Substitutions in a minibinder against a Streptomyces excisionase-family protein

A tyrosine stands out from one helix of the target, with arginines close by and a stretch of nonpolar side chains alongside. The target is an excisionase-family DNA binding domain protein from Streptomyces, and the binder is a helical design of 79 residues. All structures and binding effects described here come from computation, not from measurement.

Target sequence: MPARLLSIPAVAAALDVDRRTVYRFIAAGDLPVVDLRTGPGRSRVRVPAAGLDEFISRRAVVPPTVRR

Starting binder: SDIREELFQLIWAYYGRRAAEIEYDLADEAVRNPRATSDEIVEAVFRRHGLSERLIREALRLERESGEDLAATLRANAL

In silico complex, binder last:
Amino acid sequence: MPARLLSIPAVAAALDVDRRTVYRFIAAGDLPVVDLRTGPGRSRVRVPAAGLDEFISRRAVVPPTVRR
Amino acid sequence: SDIREELFQLIWAYYGRRAAEIEYDLADEAVRNPRATSDEIVEAVFRRHGLSERLIREALRLERESGEDLAATLRANAL
């Protein structure tokens, strides 16, 4: 199955936050990114959907159900 | 087009994670100086961060080519 990559605006919409918040998550290293560089000085920063899913799971405010 | 996103990608290409801080300062500068032009906002913030004059010119080229008003966009999304 092909990997699914999301644009930063799409991530912001999915999390229902302003884009500036997503930029901060990326800068802090809390969200993984892929840079689909198309040439010198031409970045296309994307977020793997699996990385977004994991980010959401880490931030869930629920008691742990299983200790590992 | 989405000039805020294009500007973030441009800054990231040269400065990586610093792009988030710089984008934040652009929006803040635009709000604090409601009469400032896009040129004035970009110049003030980019020079404050020690960014190259080439990057300033590239950012302003993005605005010209998009036909969007960067200052207005920054103000609308900061509120």

The binder meets this site mainly through its first two helices. Each round modifies the running best, initially the starting binder, and is compared with it.

1. Glu5Lys+Arg17Tyr. Binder Glu5, in helix 1, rests on target Pro9, while binder Arg17, in helix 2, hydrogen-bonds to the backbone of target Ile26 and Ala27. The resulting complex is predicted to be far looser than with the running best. No reliable binding arrangement emerges. Reversing a charge near an arginine-rich surface and removing a hydrogen-bonding arginine could both cost, and this round cannot separate them.

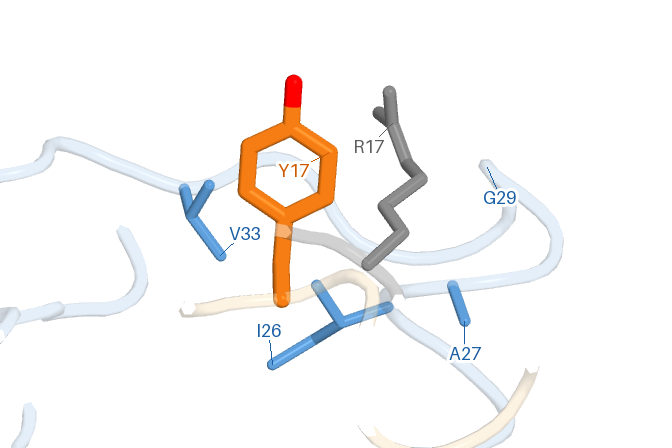
Arg17Tyr, with the old side chain in gray, the new one in orange, and target Ile26, Ala27, Gly29 and Val33 in blue. Here and below, any dashes link polar atoms that lie close in one sampled model; the text counts only contacts that most of the models share.

2. Asp2Tyr. Binder Asp2, in the loop before helix 1, forms a salt bridge with target Arg19. This variant is expected to bind the target worse. Its placement is uncertain, but neutral tyrosine cannot keep the ion pair, which probably helps tether this end of the binder.

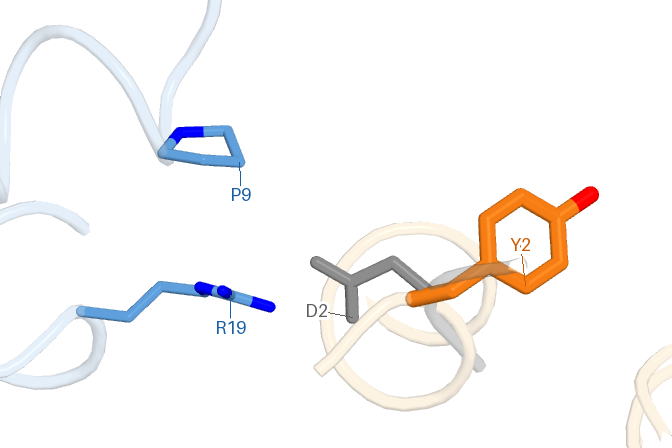
Asp2Tyr beside target Pro9 and Arg19.

3. Glu5Gln+Glu6Val. In binder helix 1, Glu5 touches target Pro9 and Glu6 pairs with target Arg44. With both substitutions introduced, predicted affinity falls sharply. The binder has no well-defined position on the target. Losing two negative charges may weaken attraction to this basic surface, though neither substitution is isolated.

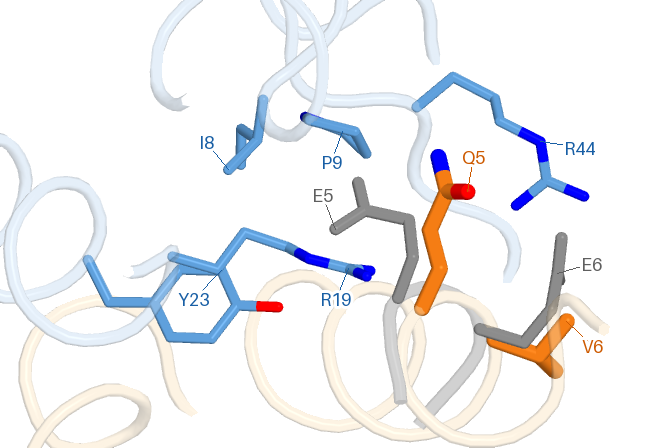
Glu5Gln+Glu6Val overlaid on the earlier design's pose, near target Pro9, Arg19 and Arg44.

4. Glu23Met. Binder Glu23, in helix 2, lies against target Tyr23. With methionine in place, the binder is predicted to outperform the running best by a wide margin, and the substitution is carried forward. Binder Met23 touches the same tyrosine, and its flexible, nonpolar side chain likely suits the ring better than a carboxylate that prefers water. Elsewhere, binder Phe8 gains contact with target Val45, and binder Gln9 reaches target Arg42 and forms a backbone-to-backbone hydrogen bond with target Ser43. Binder Arg4 and Glu6 lose their salt bridges to target Asp18 and Arg44, respectively, but Arg4 also escapes the like charge of target Arg20.

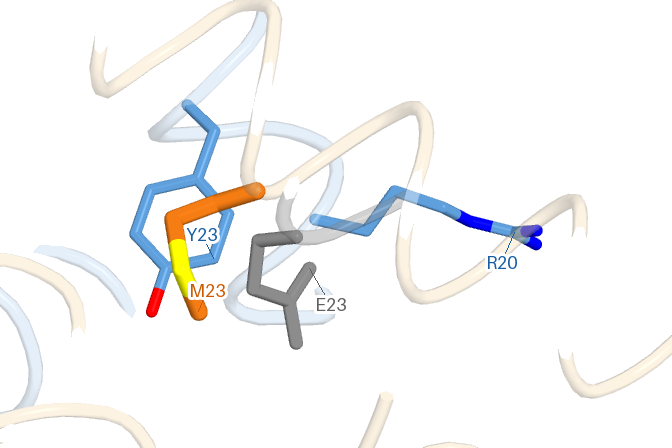
Glu23Met beside target Arg20 and Tyr23.

5. Glu5Asp+Trp12Lys. Binder Glu5 sits on target Pro9, and Trp12, further along the same helix, covers target Ile26, Val33, Ser43 and Val45. Predicted outcome: far looser binding than the running best. The modelled complex is too uncertain to read contacts from. Placing a charged lysine on a largely nonpolar patch is the likelier cause, although the two substitutions arrive together.

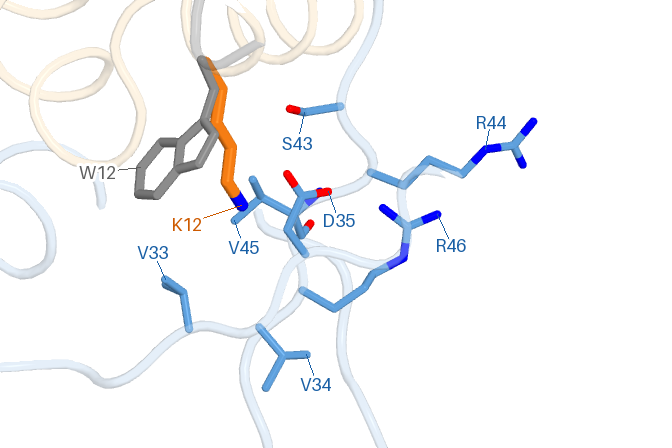
Trp12Lys overlaid on the earlier design's pose, near target Val33, Ser43 and Val45.

6. Ala20Phe. Binder Ala20, in helix 2, nestles against target Tyr23, Ile26 and Ala27. Set against the running best, the variant's computed binding is much worse. No dependable docking is found. The space that holds a methyl group probably cannot take a phenyl ring without pushing the helices apart.

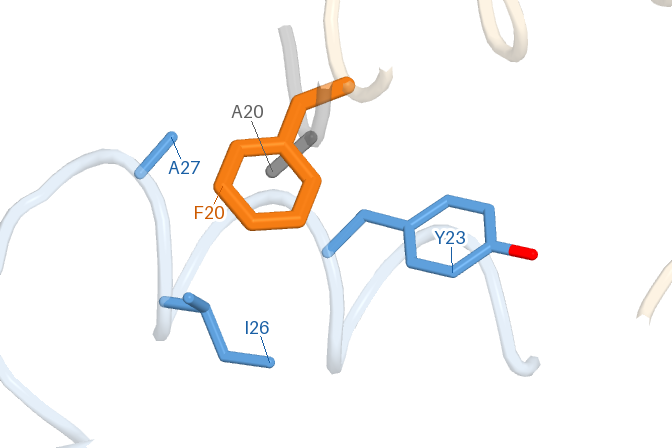
Ala20Phe among target Tyr23, Ile26 and Ala27.

7. Tyr24Val. Binder Tyr24, in helix 2, lies along target Arg20 and Arg24 and hydrogen-bonds to the latter. The complex bearing valine is predicted to be tighter, and this variant becomes the running best. Binder Val24 gives up the hydrogen bond and touches target Tyr23 and Arg24, while binder Gln9 leaves target Arg42. A compact nonpolar group seems to fit beside the target's tyrosine better than a second large ring.

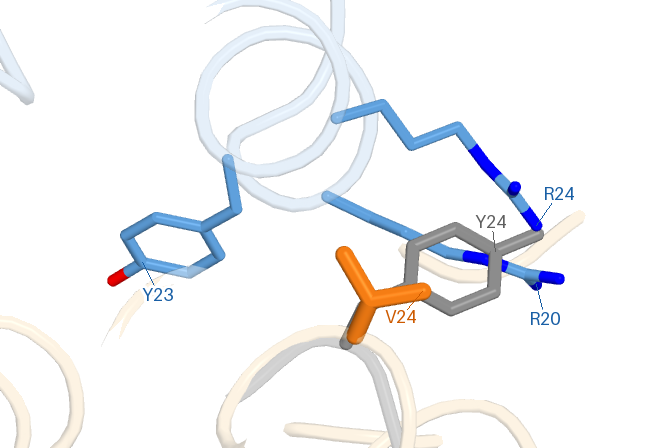
Tyr24Val beside target Arg20, Tyr23 and Arg24.

8. Trp12Val. Binder Trp12 spans target Ile26, Val33, Ser43 and Val45. This variant is expected to bind far worse. The binder cannot be placed with confidence. Valine is nonpolar but much smaller than tryptophan, so this patch apparently needs broad coverage as well as hydrophobicity.

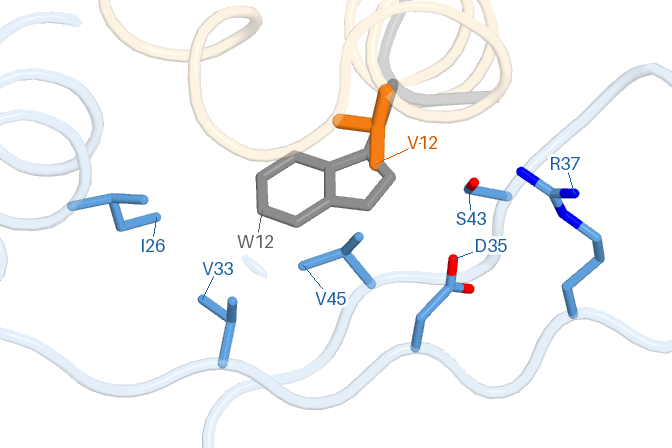
Trp12Val facing target Ile26, Val33, Ser43 and Val45.

9. Asn77Glu. Binder Asn77, in helix 5, only grazes target Asp18 and Arg20. With glutamate introduced, predicted affinity holds steady, and the substitution is not kept. Binder Glu77 contacts target Asp18 and Arg19 and hydrogen-bonds to that arginine's backbone. Repulsion from the aspartate may cancel what those contacts add.

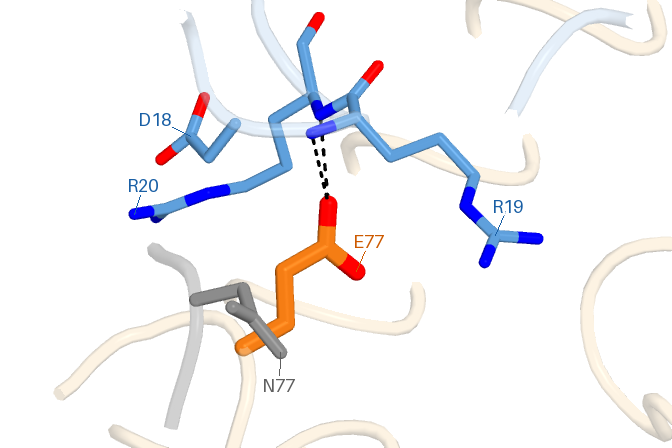
Asn77Glu near target Asp18, Arg19 and Arg20.

10. Glu5Asp+Leu79Gln. Binder Glu5 rests on target Pro9, and the binder's terminal Leu79 brushes target Asp18. With both in place, the binder is predicted to outperform the running best, and both are carried forward. Binder Asp5 keeps the proline contact, while Gln79 has no lasting partner on the target. Binder Leu10 now meets target Arg42, and binder Ala13 leaves target Gly41. A shorter acid may seat helix 1 better, or a polar terminus may suit the solvent; the credit cannot be divided.

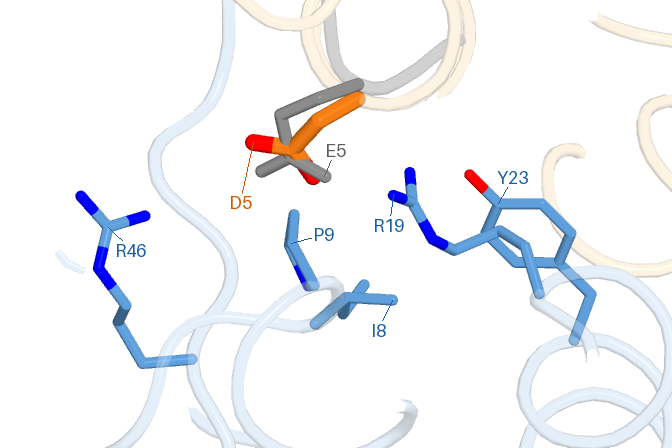
Glu5Asp near target Ile8, Pro9 and Arg19.

11. Leu10Tyr. Binder Leu10, in helix 1, leans on target Arg42. Predicted outcome: on par with the running best, so leucine stays. Binder Tyr10 touches target Gly41 instead, apparently trading one loop contact for another of similar worth.

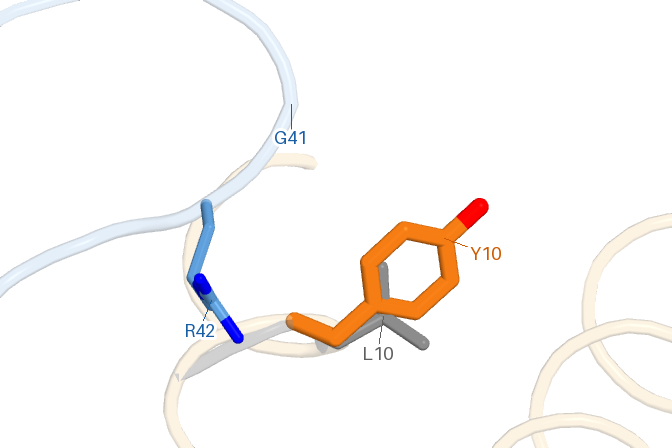
Leu10Tyr beside target Gly41 and Arg42.

12. Leu10Arg. The same binder leucine, against target Arg42, now gives way to a positive side chain. Computed binding is about equivalent, and the running best is unchanged. Binder Arg10 only skims target Gly41, and binder Gln9 loses its backbone hydrogen bond to target Ser43. These losses do not show in the outcome, perhaps because the position lies at a tolerant edge of the interface.

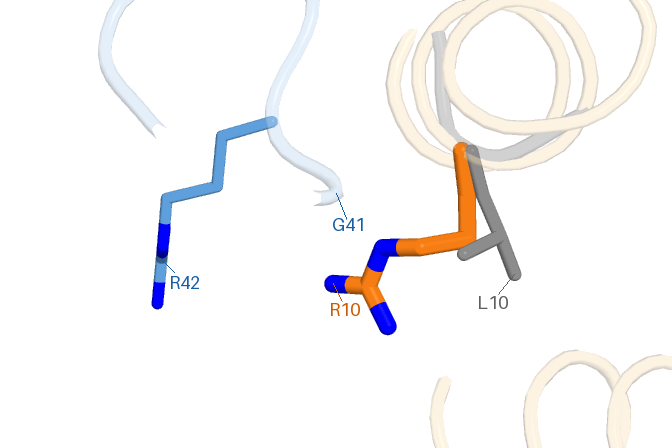
Leu10Arg beside target Gly41 and Arg42.

13. Val24Gln. In the running best, binder Val24 touches target Arg20, Tyr23 and Arg24. The complex bearing glutamine is predicted to be far looser. Binder Gln24 makes only glancing contact with the two arginines. Binder Asp28 loses its salt bridge to target Arg24, and binder Ala20 and Leu10 part from target Ile26 and Arg42, respectively, although binder Tyr14 gains target Gly41. A longer, polar side chain here probably unseats helix 2.

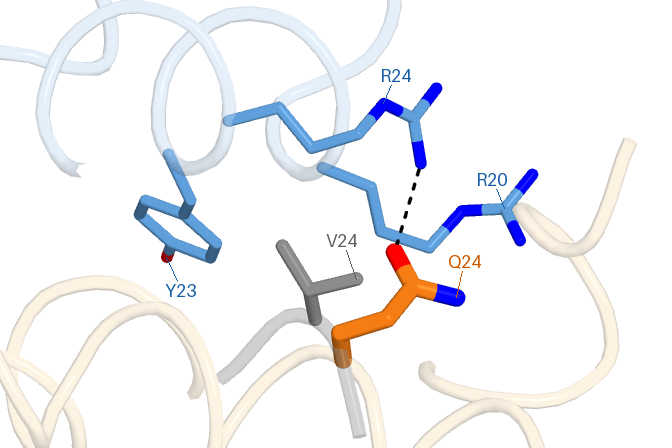
Val24Gln beside target Arg20, Tyr23 and Arg24.

14. Ala20Lys. The methyl group of binder Ala20 points toward target Tyr23, Ile26 and Ala27. This variant is expected to bind much worse. No trustworthy bound structure results. Lysine and phenylalanine differ in chemistry yet fare alike here, which suggests a size limit, possibly compounded by burying a charge.

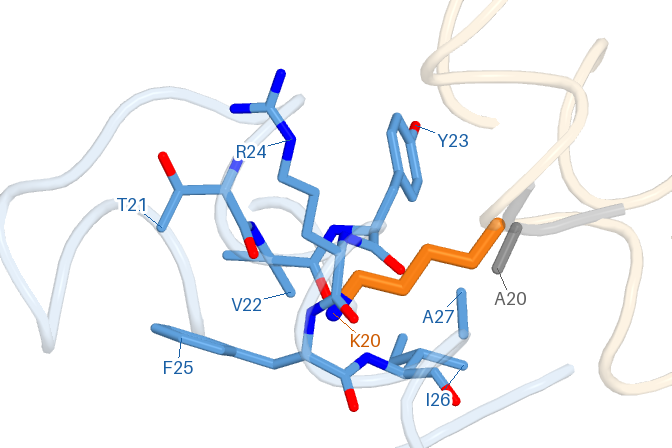
Ala20Lys overlaid on the earlier design's pose, near target Tyr23, Arg24, Ile26 and Ala27.

15. Asp5Glu+Ala13Gln. Binder Asp5 contacts target Pro9. Binder Ala13, also in helix 1, touches target Arg42 and hydrogen-bonds through its own backbone to target Arg37 and Ser43. With the pair introduced, predicted affinity falls. Both new residues keep those contacts, but the backbone bond between binder Gln9 and target Ser43 disappears. Round 12 loses that bond without penalty, so the contacts do not explain the result. A preference for aspartate would agree with round 10, but is not tested alone.

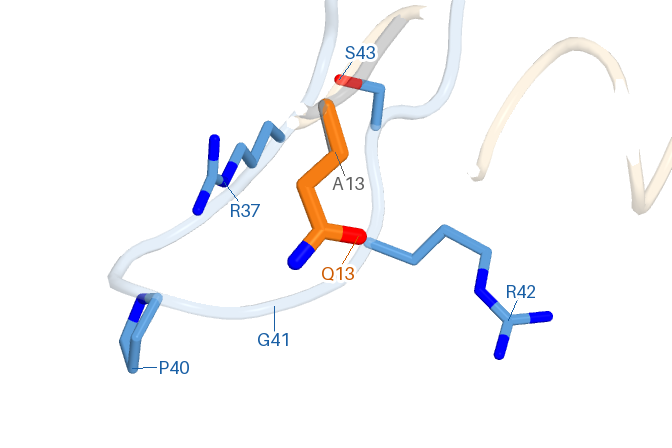
Ala13Gln near target Arg37, Gly41, Arg42 and Ser43.

16. Leu62Gln. Binder Leu62, in helix 4, just reaches target Arg42. With glutamine in place, the binder is predicted to match the running best, which is retained. Binder Gln62 makes no consistent target contact, binder Gln9 loses its backbone bond to target Ser43, and binder Leu10 leaves target Arg42. These loop contacts appear to contribute little.

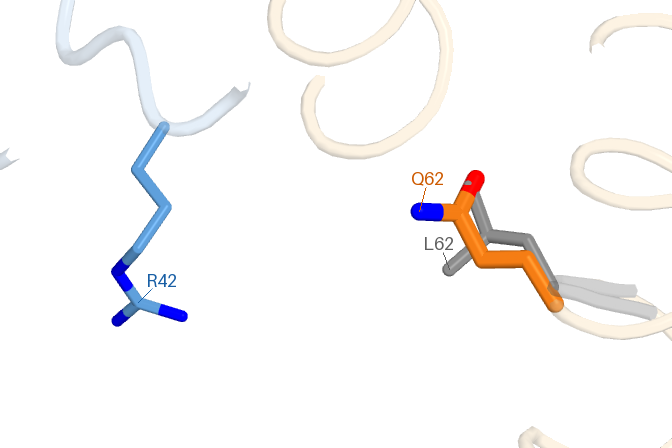
Leu62Gln near target Arg42.

17. Leu10Tyr+Val24Lys. Binder Leu10 rests on target Arg42, and binder Val24 on target Arg20, Tyr23 and Arg24. Predicted outcome: far looser than the running best. Binder Tyr10 again meets target Gly41, while binder Lys24 finds no stable contact. Binder Phe8 loses target Val45, and binder Ala20 loses target Ile26 and Ala27, the latter now touched by binder Arg17. Since Leu10Tyr alone is neutral, the lysine is the likely cause, replacing nonpolar packing with a positive charge between two arginines.

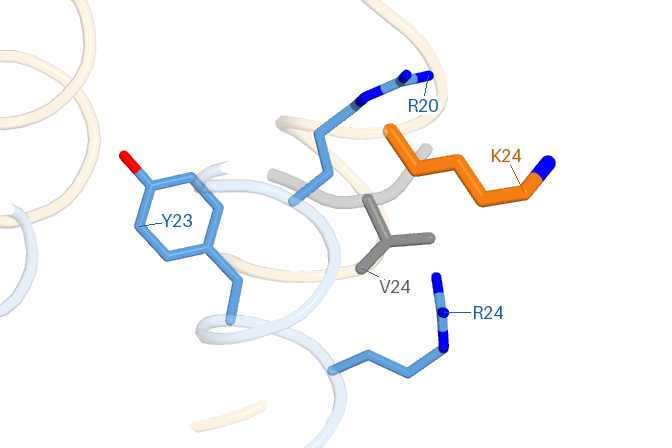
Val24Lys beside target Arg20, Tyr23 and Arg24.

The best design in the series is that of round 10, which carries Glu5Asp+Glu23Met+Tyr24Val+Leu79Gln. It is predicted to bind far better than the starting binder, and its interface is modelled with confidence.

Final binder: SDIRDELFQLIWAYYGRRAAEIMVDLADEAVRNPRATSDEIVEAVFRRHGLSERLIREALRLERESGEDLAATLRANAQ

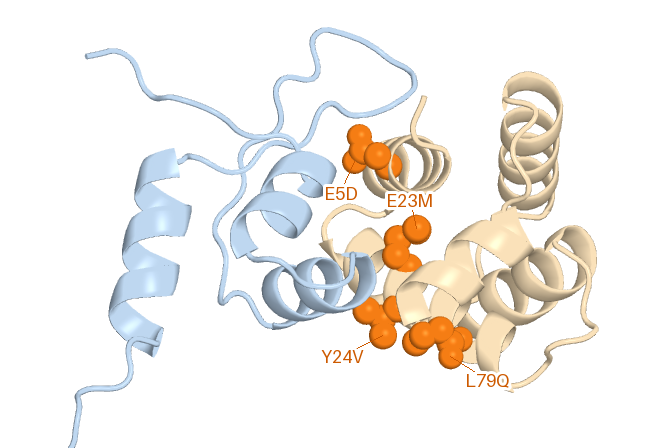
The whole final complex, with the target in pale blue, the binder in pale orange, and side chains that differ from the start as orange spheres.

Against this target, the predictions favor a closely fitted nonpolar core. On binder helix 1, that means the broad ring of Trp12 over target Ile26, Val33 and Val45. On helix 2, it means a very small residue at position 20, methionine over glutamate at 23, and compact valine at 24, all gathered around target Tyr23. Binder Phe8 and Gln9 also sit in the modelled interface, though neither is varied.

Around that core, the predictions favor acidic side chains that complement the target's arginines. Binder Asp2 pairs with target Arg19, Glu6 with target Arg42, and Asp28 with target Arg20 and Arg24, with only Asp2 tested singly. An acid also seems to suit binder position 5, while positions 10, 62 and 77 tolerate the substitutions tried. The changes to avoid in the binder are shrinking or charging position 12, enlarging position 20, placing a long polar or positive side chain at 24, and stripping acids from the amino-terminal end.